Mutating a minibinder against a bacterial TfoX/Sxy family protein

Target sequence: MPHSRELAQRIAALVDGQDGVTQKHMFGGVAFLLRGNMFCGVTNNQLMVRVGPDAYEAALRRPHTTEMTFTGRPLRGFVYVNPAGFRTAPSLASWVRRAMAFVETLPPKRKRRAKPQPAKRQPTQPRSTKSTRRSGATSR

Starting minibinder: MSEKEKEELKKYIFFVVAQQGGEDDAPAAYEFVLREIENGNLPVNPTVEEMEAAYEKFLAEREKAEQQ

Predicted structure:
């Protein structure tokens, strides 16, 4: 994990002072988010980069870049970059900026889960259809 | 599930948990999702929406257990 920590520190330096950027640590890696949308992550000495669906095929043609898959299904819009692909400061900065530019186009993910507490769900069960469609629309 | 598939599942959960909430929950969320797949309550290649719903189910069940 020392290489993963060092890479995460390099990314943190690139995004230092930018509004809306947060970090989360899990599974020995680090996720970087812009307004709740993950744009890159560090796991197992690989850089996970969210380039988006439009740039996906072009990103995969770059050297040291591979698909991100689960059970043979690619997670479209995400690539892994191996160390040679982010060795230099300009190469890492290019990937980070590309990813941030993509997620900047997405709606913020600021949803809170405070409402799904069991103590409050009982009163809303019979009226959920009203709150989602009819008079609920007047509160937009 | 194979060890390779479990490692891939961790990376998928990494993406979901990072956007949904608490990083401290990630190991327990992984184990919960793995059991849901093995029990047939979640498909072996869930969508992002299915993973998000599974994570919310995990949080709800964990909260009940902590009330004991």
């Amino acid at each position: 994990m020392p290489h993963s920590r060092e890479l995460a520190q390099r990314i943190a330096a690139l995004v230092d002072g930018q509004d809306g950027v947060t970090q989360k640590h899990m599974f020995g890696g680090v996720a970087f988010l812009l307004r709740g949308n993950m744009f890159c992550g560090v796991t197992n000495n690989q850089l996970m980069v969210r380039v988006g669906p439009d740039a996906y095929e072009a990103a995969l043609r770059r050297p040291h870049t591979t698909e991100m898959t689960f059970t043979g299904r690619p997670l479209r819009g995400f690539v892994y970059v191996n160390p040679a692909g982010f060795r230099t400061a300009p190469s890492l900065a290019s990937w980070v900026r590309r990813a941030m530019a993509f997620v900047e186009t997405l709606p913020p993910k600021r949803k809170r889960r405070a409402k799904p507490q069991p103590a409050k769900r009982q009163p809303t069960q019979p009226r959920s259809t009203k709150s989602t469609r009819r008079s609920g629309a007047t509160s937009r | 599930m194979s060890e390779k598939e479990k490692e891939e599942l961790k990376k998928y959960i990494f993406f979901v948990v990072a956007q949904q909430g608490g990083e401290d929950d990630a190991p327990a969320a992984y184990e919960f999702v793995l059991r849901e797949i093995e029990n047939g309550n979640l498909p072996v290649n869930p969508t992002v929406e299915e993973m998000e719903a599974a994570y919310e189910k995990f949080l709800a069940e964990r909260e009940k257990a902590e009330q004991q």

All structures here are computed rather than measured, and each outcome comes from comparing predicted interfaces.

Design 1. E8D and V17A, both in the binder's first helix, perform about the same as the starting design in silico. The shorter aspartate still rests against the target's F70 but gives up the hydrogen bond from E8 to the backbone of target T71. Alanine only grazes target M26, which the valine lay against. Neither contact seems essential here, and the starting design remains the running best.

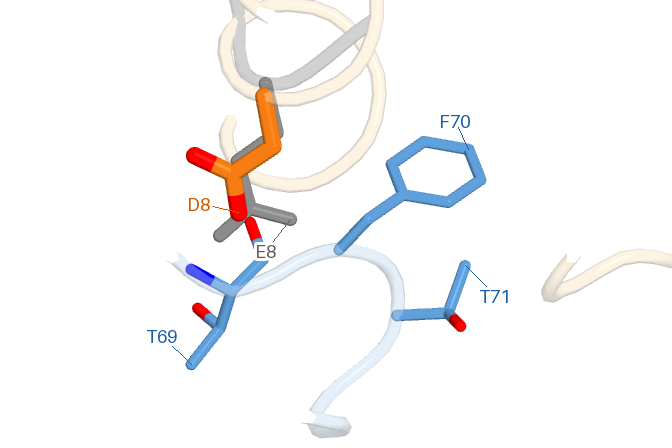
E8D beside target T69, F70 and T71, with the old side chain in gray, the new one in orange and target residues in blue. In every panel, a dashed line is a polar contact in that particular model; the text follows the consensus of the predictions, so the two can differ.

Design 2. With E5N and F14A, the binder underperforms in silico and cannot be placed reliably on the target. Binder E5 only brushes target F70. Binder F14, however, sits on a largely hydrophobic patch of target strands and an adjoining loop, formed by M26, F27, G29, V30, A31, M38, T43 and M48. A methyl group could cover little of that surface, so F14A is the likelier cause, though it is not tested alone.

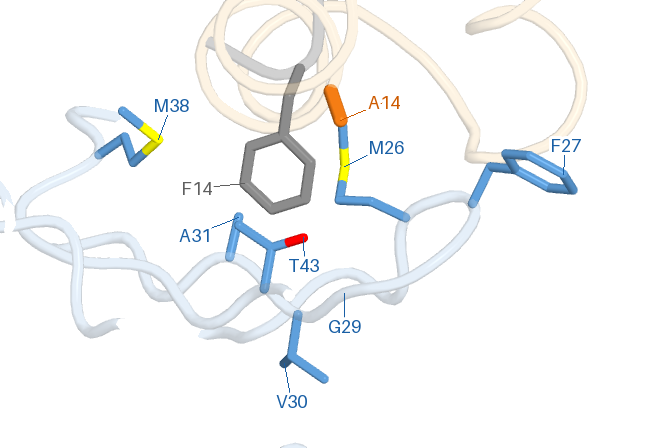
F14A among target M26, F27, G29, V30, A31, M38 and T43.

Design 3. Pairing E8D with K11R leaves the computed performance essentially unchanged. Again, binder D8 keeps target F70 and loses the bond to T71. The arginine preserves the positive charge at position 11 but lies against target N44, whereas the lysine lay against Y80. Trading one neighbor for another brings no evident gain, and neither mutation is kept.

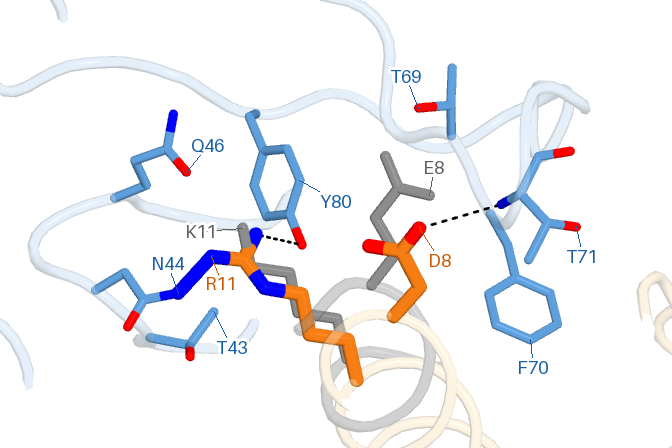
K11R and E8D with target T43, N44, Q46, T69, F70, T71 and Y80.

Design 4. The E7Y and E23I variant underperforms the running best in silico, and its binding mode becomes uncertain. Binder E7 has no stable partner. Binder E23, in the second helix, lies along target K24 and M26 and hydrogen-bonds to the backbone of H25. An isoleucine side chain cannot make that bond, which may explain the loss, although the new tyrosine could contribute.

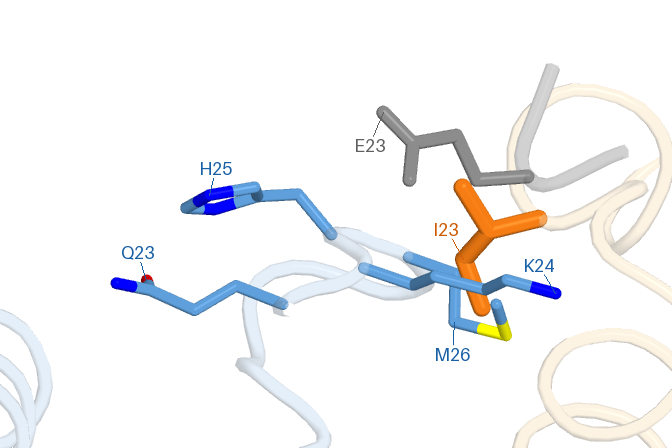
E23I near target Q23, K24, H25 and M26, with the variant superimposed on the starting design's pose.

Design 5. Y12L together with Q20Y outperforms the starting design in silico by a wide margin. Leucine takes over the tyrosine's contact with target F70, while binder Y20 lightly touches target R112 as well as the R113 that glutamine brushed. More happens nearby: binder F15 gains target M68 and F70, and binder K10 gains F27, while binder E8 and L9 leave F70 and binder F14 leaves F27. The first helix seems to settle differently, perhaps because a smaller residue at 12 lets F15 reach F70. The credit cannot be divided, and both mutations enter the new running best.

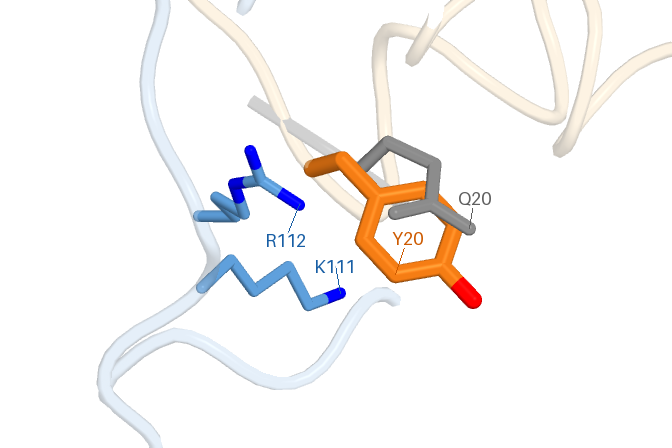
Q20Y beside target K111 and R112, with the starting binder superimposed on the variant's pose.

Design 6. Y20Q, G21V and E56D underperform severely in silico, leaving no trustworthy model of the complex. Binder Y20 and E56, the latter in the third helix, make only glancing contact with the target's basic loop around R112. Binder G21, between the first two helices, hydrogen-bonds through its backbone to target K24. Glycine can adopt backbone angles that are difficult for valine, so this turn may be distorted, but undoing Q20Y could also matter.

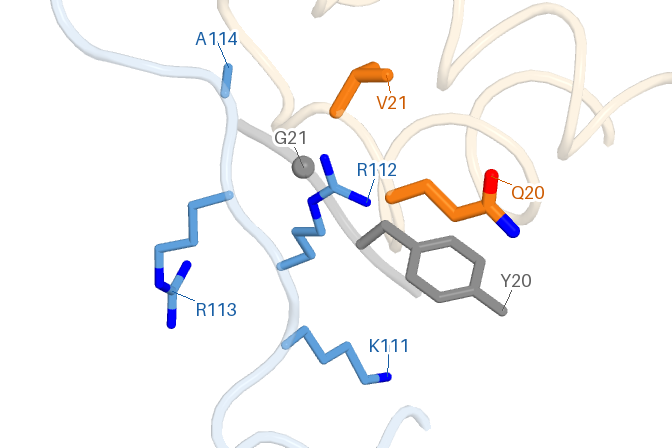
G21V and Y20Q near target K111, R112, R113 and A114, with the variant superimposed on the running best's pose.

Design 7. Combining K10F, E23M and E66Q also underperforms heavily in silico, with no dependable docking. In the running best, binder K10 lies against target F27, and binder E66 just reaches target K115. Methionine at 23 is flexible and unbranched, but like isoleucine it lacks the carboxylate that can accept a bond from the backbone of target H25. That shared loss makes E23 a suspect, without clearing the other mutations.

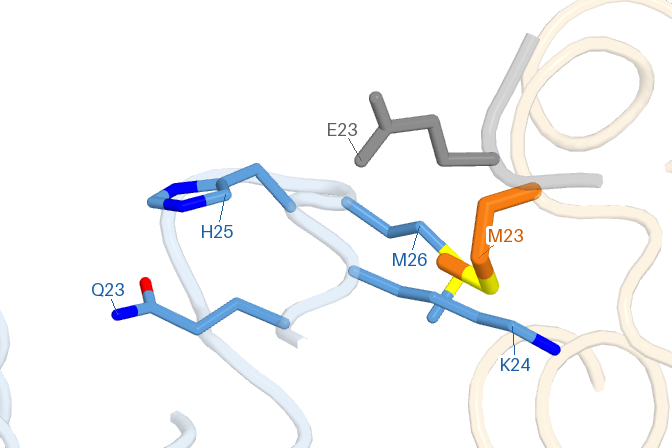
E23M near target Q23, K24, H25 and M26, with the variant superimposed on the running best's pose.

Design 8. With F14Y and Y20I, the design underperforms by a large margin in silico and its placement is unresolved. Binder F14 covers target M26, G29, V30, A31 and M48, where an added hydroxyl may find neither room nor a polar partner. Isoleucine at 20 meanwhile removes the ring next to target R112 and R113. Either change could be responsible.

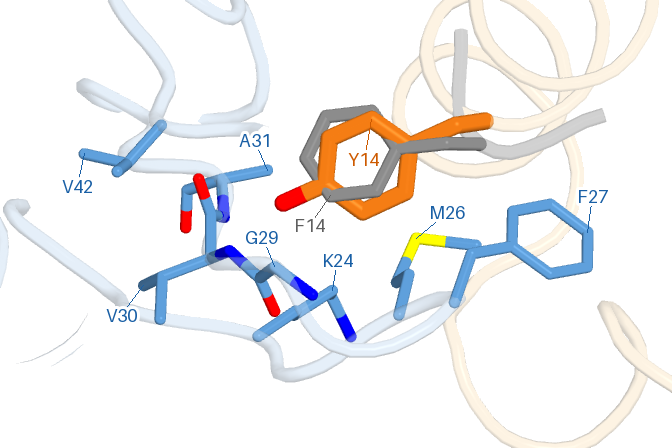
F14Y with target K24, M26, F27, G29, V30, A31 and V42.

Design 9. E7H, K10I and L12W make a variant that strongly underperforms in silico and finds no convincing position on the target. Binder E7 only skims target N44, but the other changes affect real packing, binder K10 against target F27 and binder L12 against F70. Tryptophan puts a large ring back where tyrosine was replaced, and might crowd F70, although that effect is not isolated.

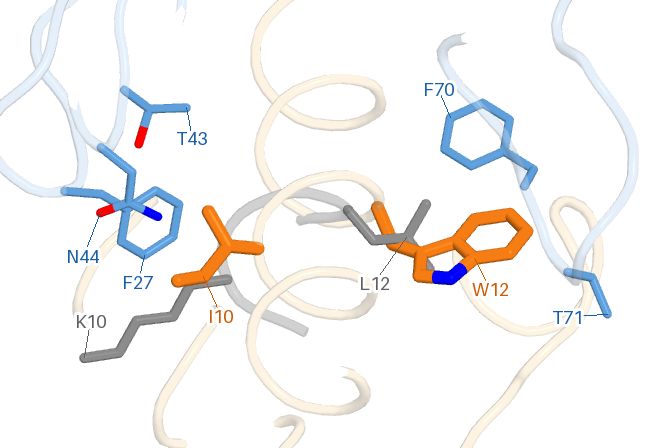
L12W and K10I with target F27, T43, N44, F70 and T71.

Design 10. The pair F14M and E23Y underperforms badly in silico, and the complex is again poorly defined. Methionine keeps position 14 hydrophobic and might be expected to suit the patch around target V30 and A31. It arrives, however, with another replacement of binder E23, the partner of the target's H25 backbone. The result therefore says little about methionine itself.

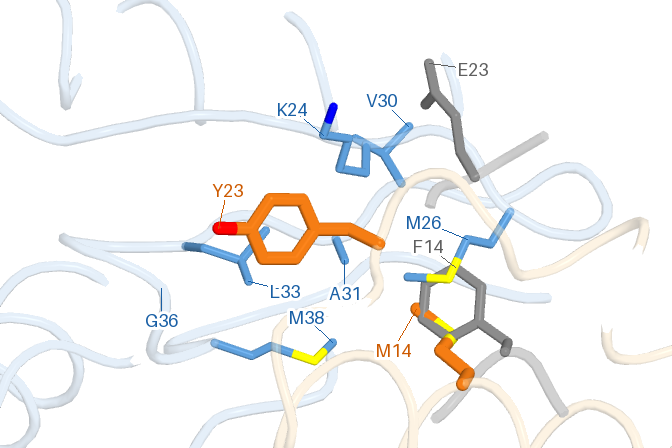
F14M and E23Y with target K24, M26, V30, A31, L33, G36 and M38.

Design 11. On introducing L12F and A26M, the binder greatly underperforms in silico and loses any reliable orientation. Both mutations enlarge a side chain that already meets the target: binder L12 touches target F70, and binder A26, in the second helix, touches target M26 and F27. An alanine that close probably leaves little spare room, so crowding at either site is plausible.

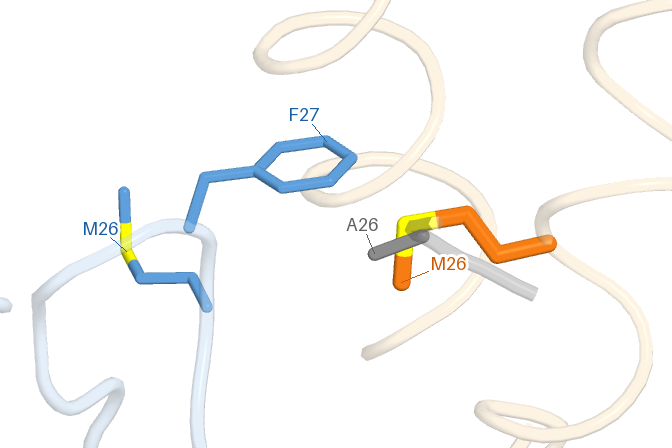
Binder mutation A26M beside target M26 and F27.

Design 12. I13M with D24E outperforms the running best in silico. Methionine keeps the isoleucine's contact with target F27, and its flexibility may let it adapt better to the ring. Binder D24 had no stable partner, whereas the longer glutamate just reaches the positively charged target K111. Binder A18 also gains target M26, and binder Q19 gains M38, suggesting a snugger fit along the first helix. Neither mutation can be credited alone, and both are carried forward.

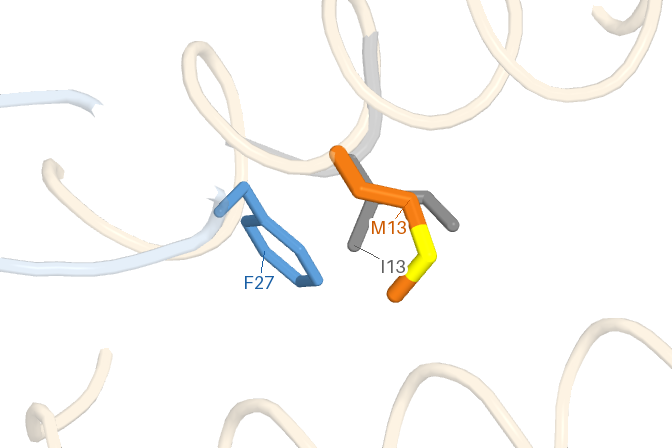
I13M next to target F27.

Design 13. The triple mutant F14L, E56Q and A60E outperforms that design in silico. Leucine holds target M26, G29, V30 and A31, gives up the phenylalanine's contacts with F27, G41 and T43, and adds M38, so this patch does not require a ring. In the third helix, two previously unengaged positions now meet the target: Q56 hydrogen-bonds to the backbone of R113, and E60 rests against A114. Binder E8 bonds to the backbone of target T71, and binder K11 bonds to that of T69 and contacts F70. The gain may come from either region, and this variant becomes the running best.

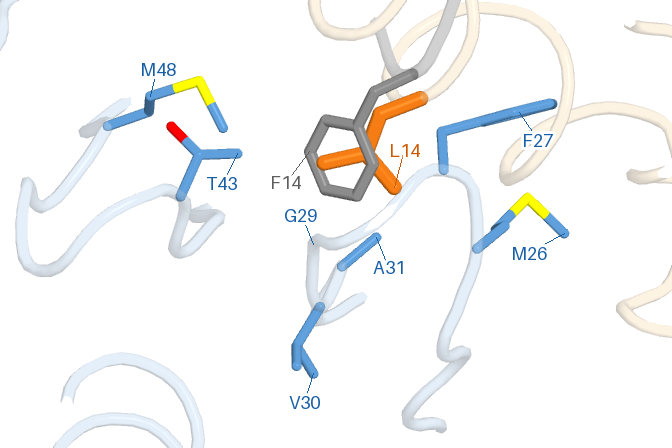
F14L among target M26, F27, G29, V30, A31, T43 and M48.

Design 14. With A26L and N45H, the design underperforms markedly in silico and has no credible docked arrangement. Leucine, like methionine before it, adds bulk where binder A26 meets target M26 and F27. Binder N45, in the loop before the third helix, lies against target T71 and bonds through its backbone to R73. Histidine could in principle keep a backbone bond, so crowding at 26 is the simpler explanation, though unproven.

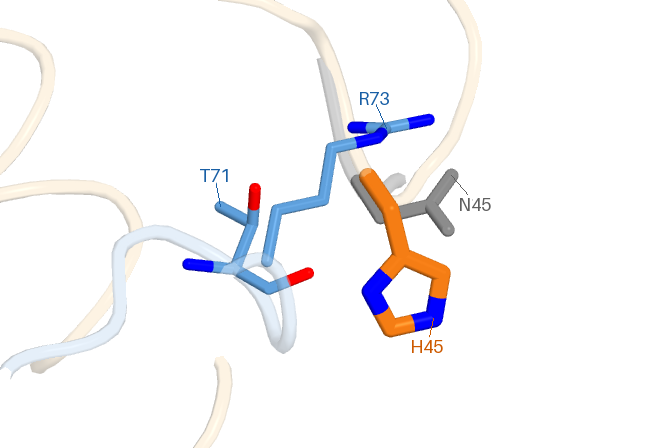
N45H near target T71 and R73, with the variant superimposed on the running best's pose.

Design 15. K10F, K11T and F15V together underperform the running best by a long way in silico. Binder F10 adds target M26 to its contact with F27, but T11 keeps only F70, losing the lysine's hydrogen bonds to target Y80 and the T69 backbone. Binder V15 touches target L75 and F78 and no longer reaches M38, R50 or F70. The bond from binder Q19 to target R50 also disappears, as do the packing of binder E8 on T71 and of A18 on L33. Shortening two well-connected side chains probably costs more than the new ring supplies.

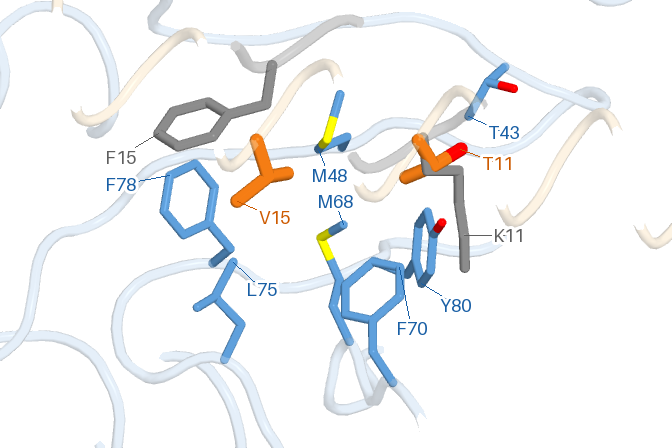
K11T and F15V with target T43, M48, M68, F70, L75, F78 and Y80.

Design 16. The two loop mutations G21E and P46Y underperform sharply in silico. Binder G21 made a backbone hydrogen bond to target K24, which the glutamate merely grazes despite its complementary charge. Binder P46 made one to target T71, while the tyrosine only brushes R73. Binder E8 and K11 also lose contacts along target T69 to T71. Glycine and proline probably shape these loops so that the backbone can meet the target.

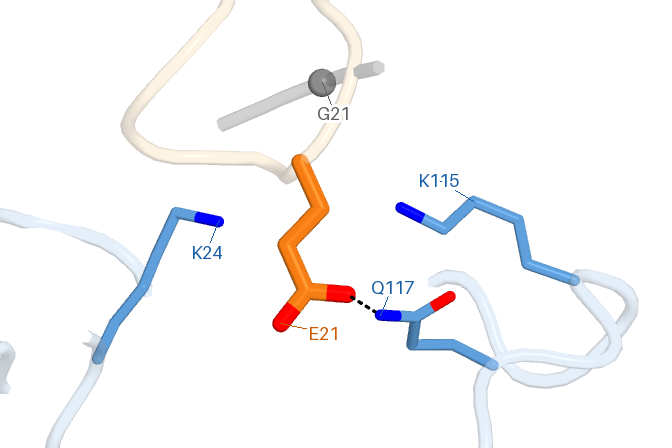
G21E with target K24, K115 and Q117, with the running best superimposed on the variant's pose.

Design 17. Although chemically conservative, L12I and Q19N underperform dramatically in silico. Binder I12 still contacts target F70. Binder Q19, however, lay against target L33, M38 and K109 and hydrogen-bonded to R50 and the M38 backbone. Asparagine, one methylene shorter, makes neither bond and only skims G36, M38 and K109. Binder K11 gains a bond to target Q46, but it and E8 lose their bonds to the T69 and T71 backbone. Insufficient reach at 19 is the clearest explanation, though branching at 12 may also shift the helix.

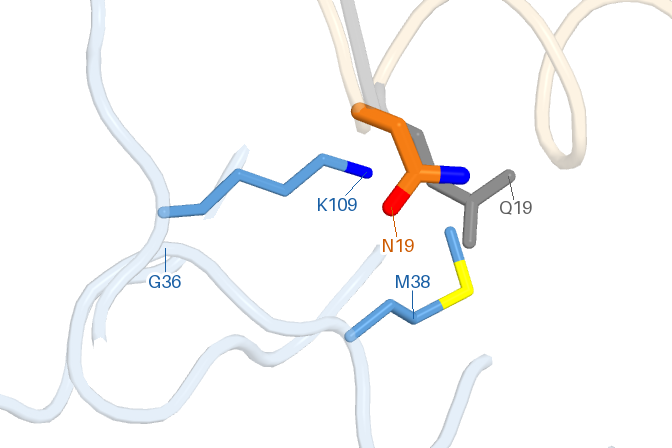
Q19N with target G36, M38 and K109, with the running best superimposed on the variant's pose.

Design 18. A variant carrying Q19V, P46M and E63Q underperforms steeply in silico, and its position on the target is indeterminate. Valine has no amide to bond with target R50 or the M38 backbone. Methionine removes the proline whose backbone meets target T71, and binder E63, which rests on target A114, loses its charge. The result fits the earlier losses at 19 and 46 without separating them.

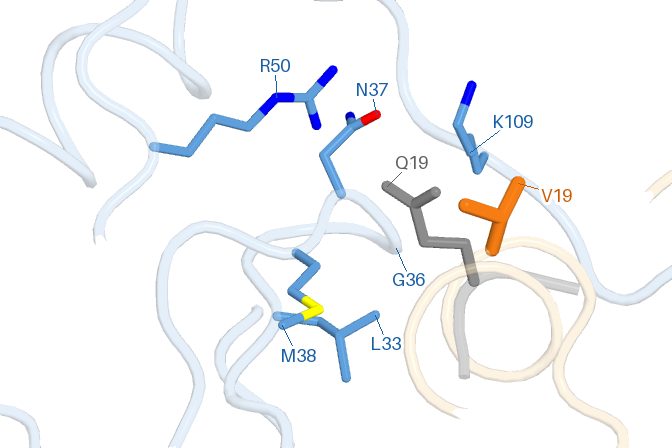
Q19V near target L33, G36, N37, M38, R50 and K109, with the variant superimposed on the running best's pose.

Design 19. F15W with Q56R underperforms in silico. Tryptophan keeps the phenylalanine's contacts with target M38, R50, F70 and F78 and adds L75, so it appears to fit. Binder R56 loses the glutamine's bond to the backbone of target R113 and brings a positive charge up against R112. Binder K11 also loses its bond to target T69, and binder A18 leaves L33. Charge repulsion is a likely contributor, though the larger ring may displace the first helix.

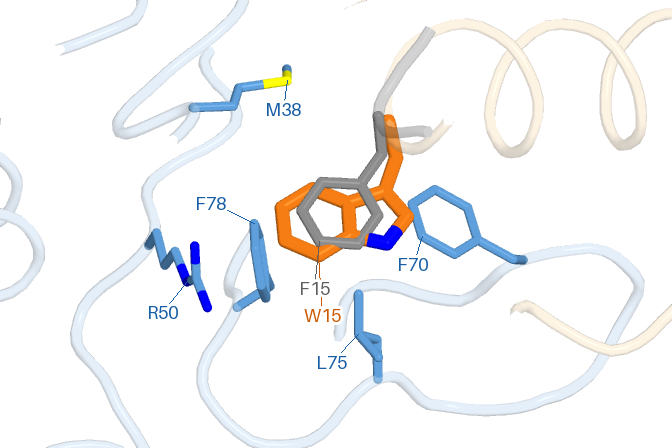
F15W among target M38, R50, F70, L75 and F78.

The best design overall is design 13, which carries Y12L, I13M, F14L, Q20Y, D24E, E56Q and A60E. It far outperforms the start in silico, and its interface is predicted with confidence.

Final minibinder: MSEKEKEELKKLMLFVVAQYGGEEDAPAAYEFVLREIENGNLPVNPTVEEMEAAYQKFLEEREKAEQQ

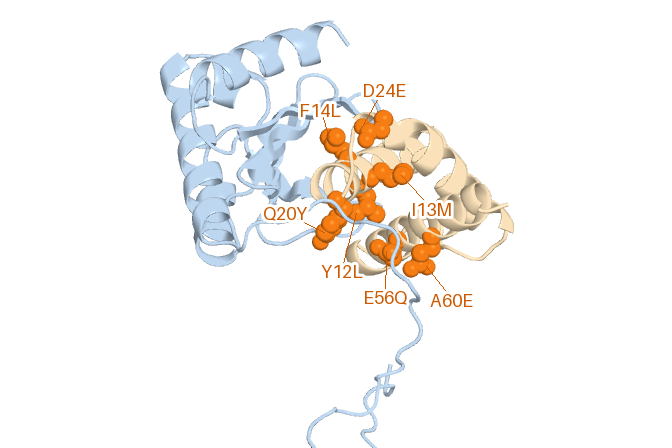
The final complex, with the target in pale blue, the binder in pale orange and side chains that differ from the start as orange spheres.

The predictions favor a hydrophobic face on the binder's first helix, with side chains sized to the target. That means leucine at 14 over the target's M26, G29, V30, A31 and M38, phenylalanine at 15 against M38, R50, F70 and F78, leucine at 12 beside F70, and methionine at 13 beside F27. In the second helix, a small alanine at 26 suits the close approach to the target's M26 and F27.

Around this core, the predictions favor polar side chains long enough to reach their partners: binder Q19 to target R50 and the M38 backbone, E23 to the H25 backbone, and K11 to Y80 and the T69 backbone. Binder G21 and P46 are best retained for their backbone bonds to target K24 and T71. Along the target's basic loop, the favored residues are neutral or acidic, with binder Y20 against K109 and R112, E24 in a salt bridge with K111, Q56 bonded to the R113 backbone and E60 against A114.

The models argue against shortening the side chains at 14 or 15 to alanine or valine, shortening Q19, replacing E23 with a hydrophobic residue, adding bulk at 12 or 26, and placing a positive charge beside target R112. Because every mutation arrives with at least one other, each of these preferences is an inference from combinations.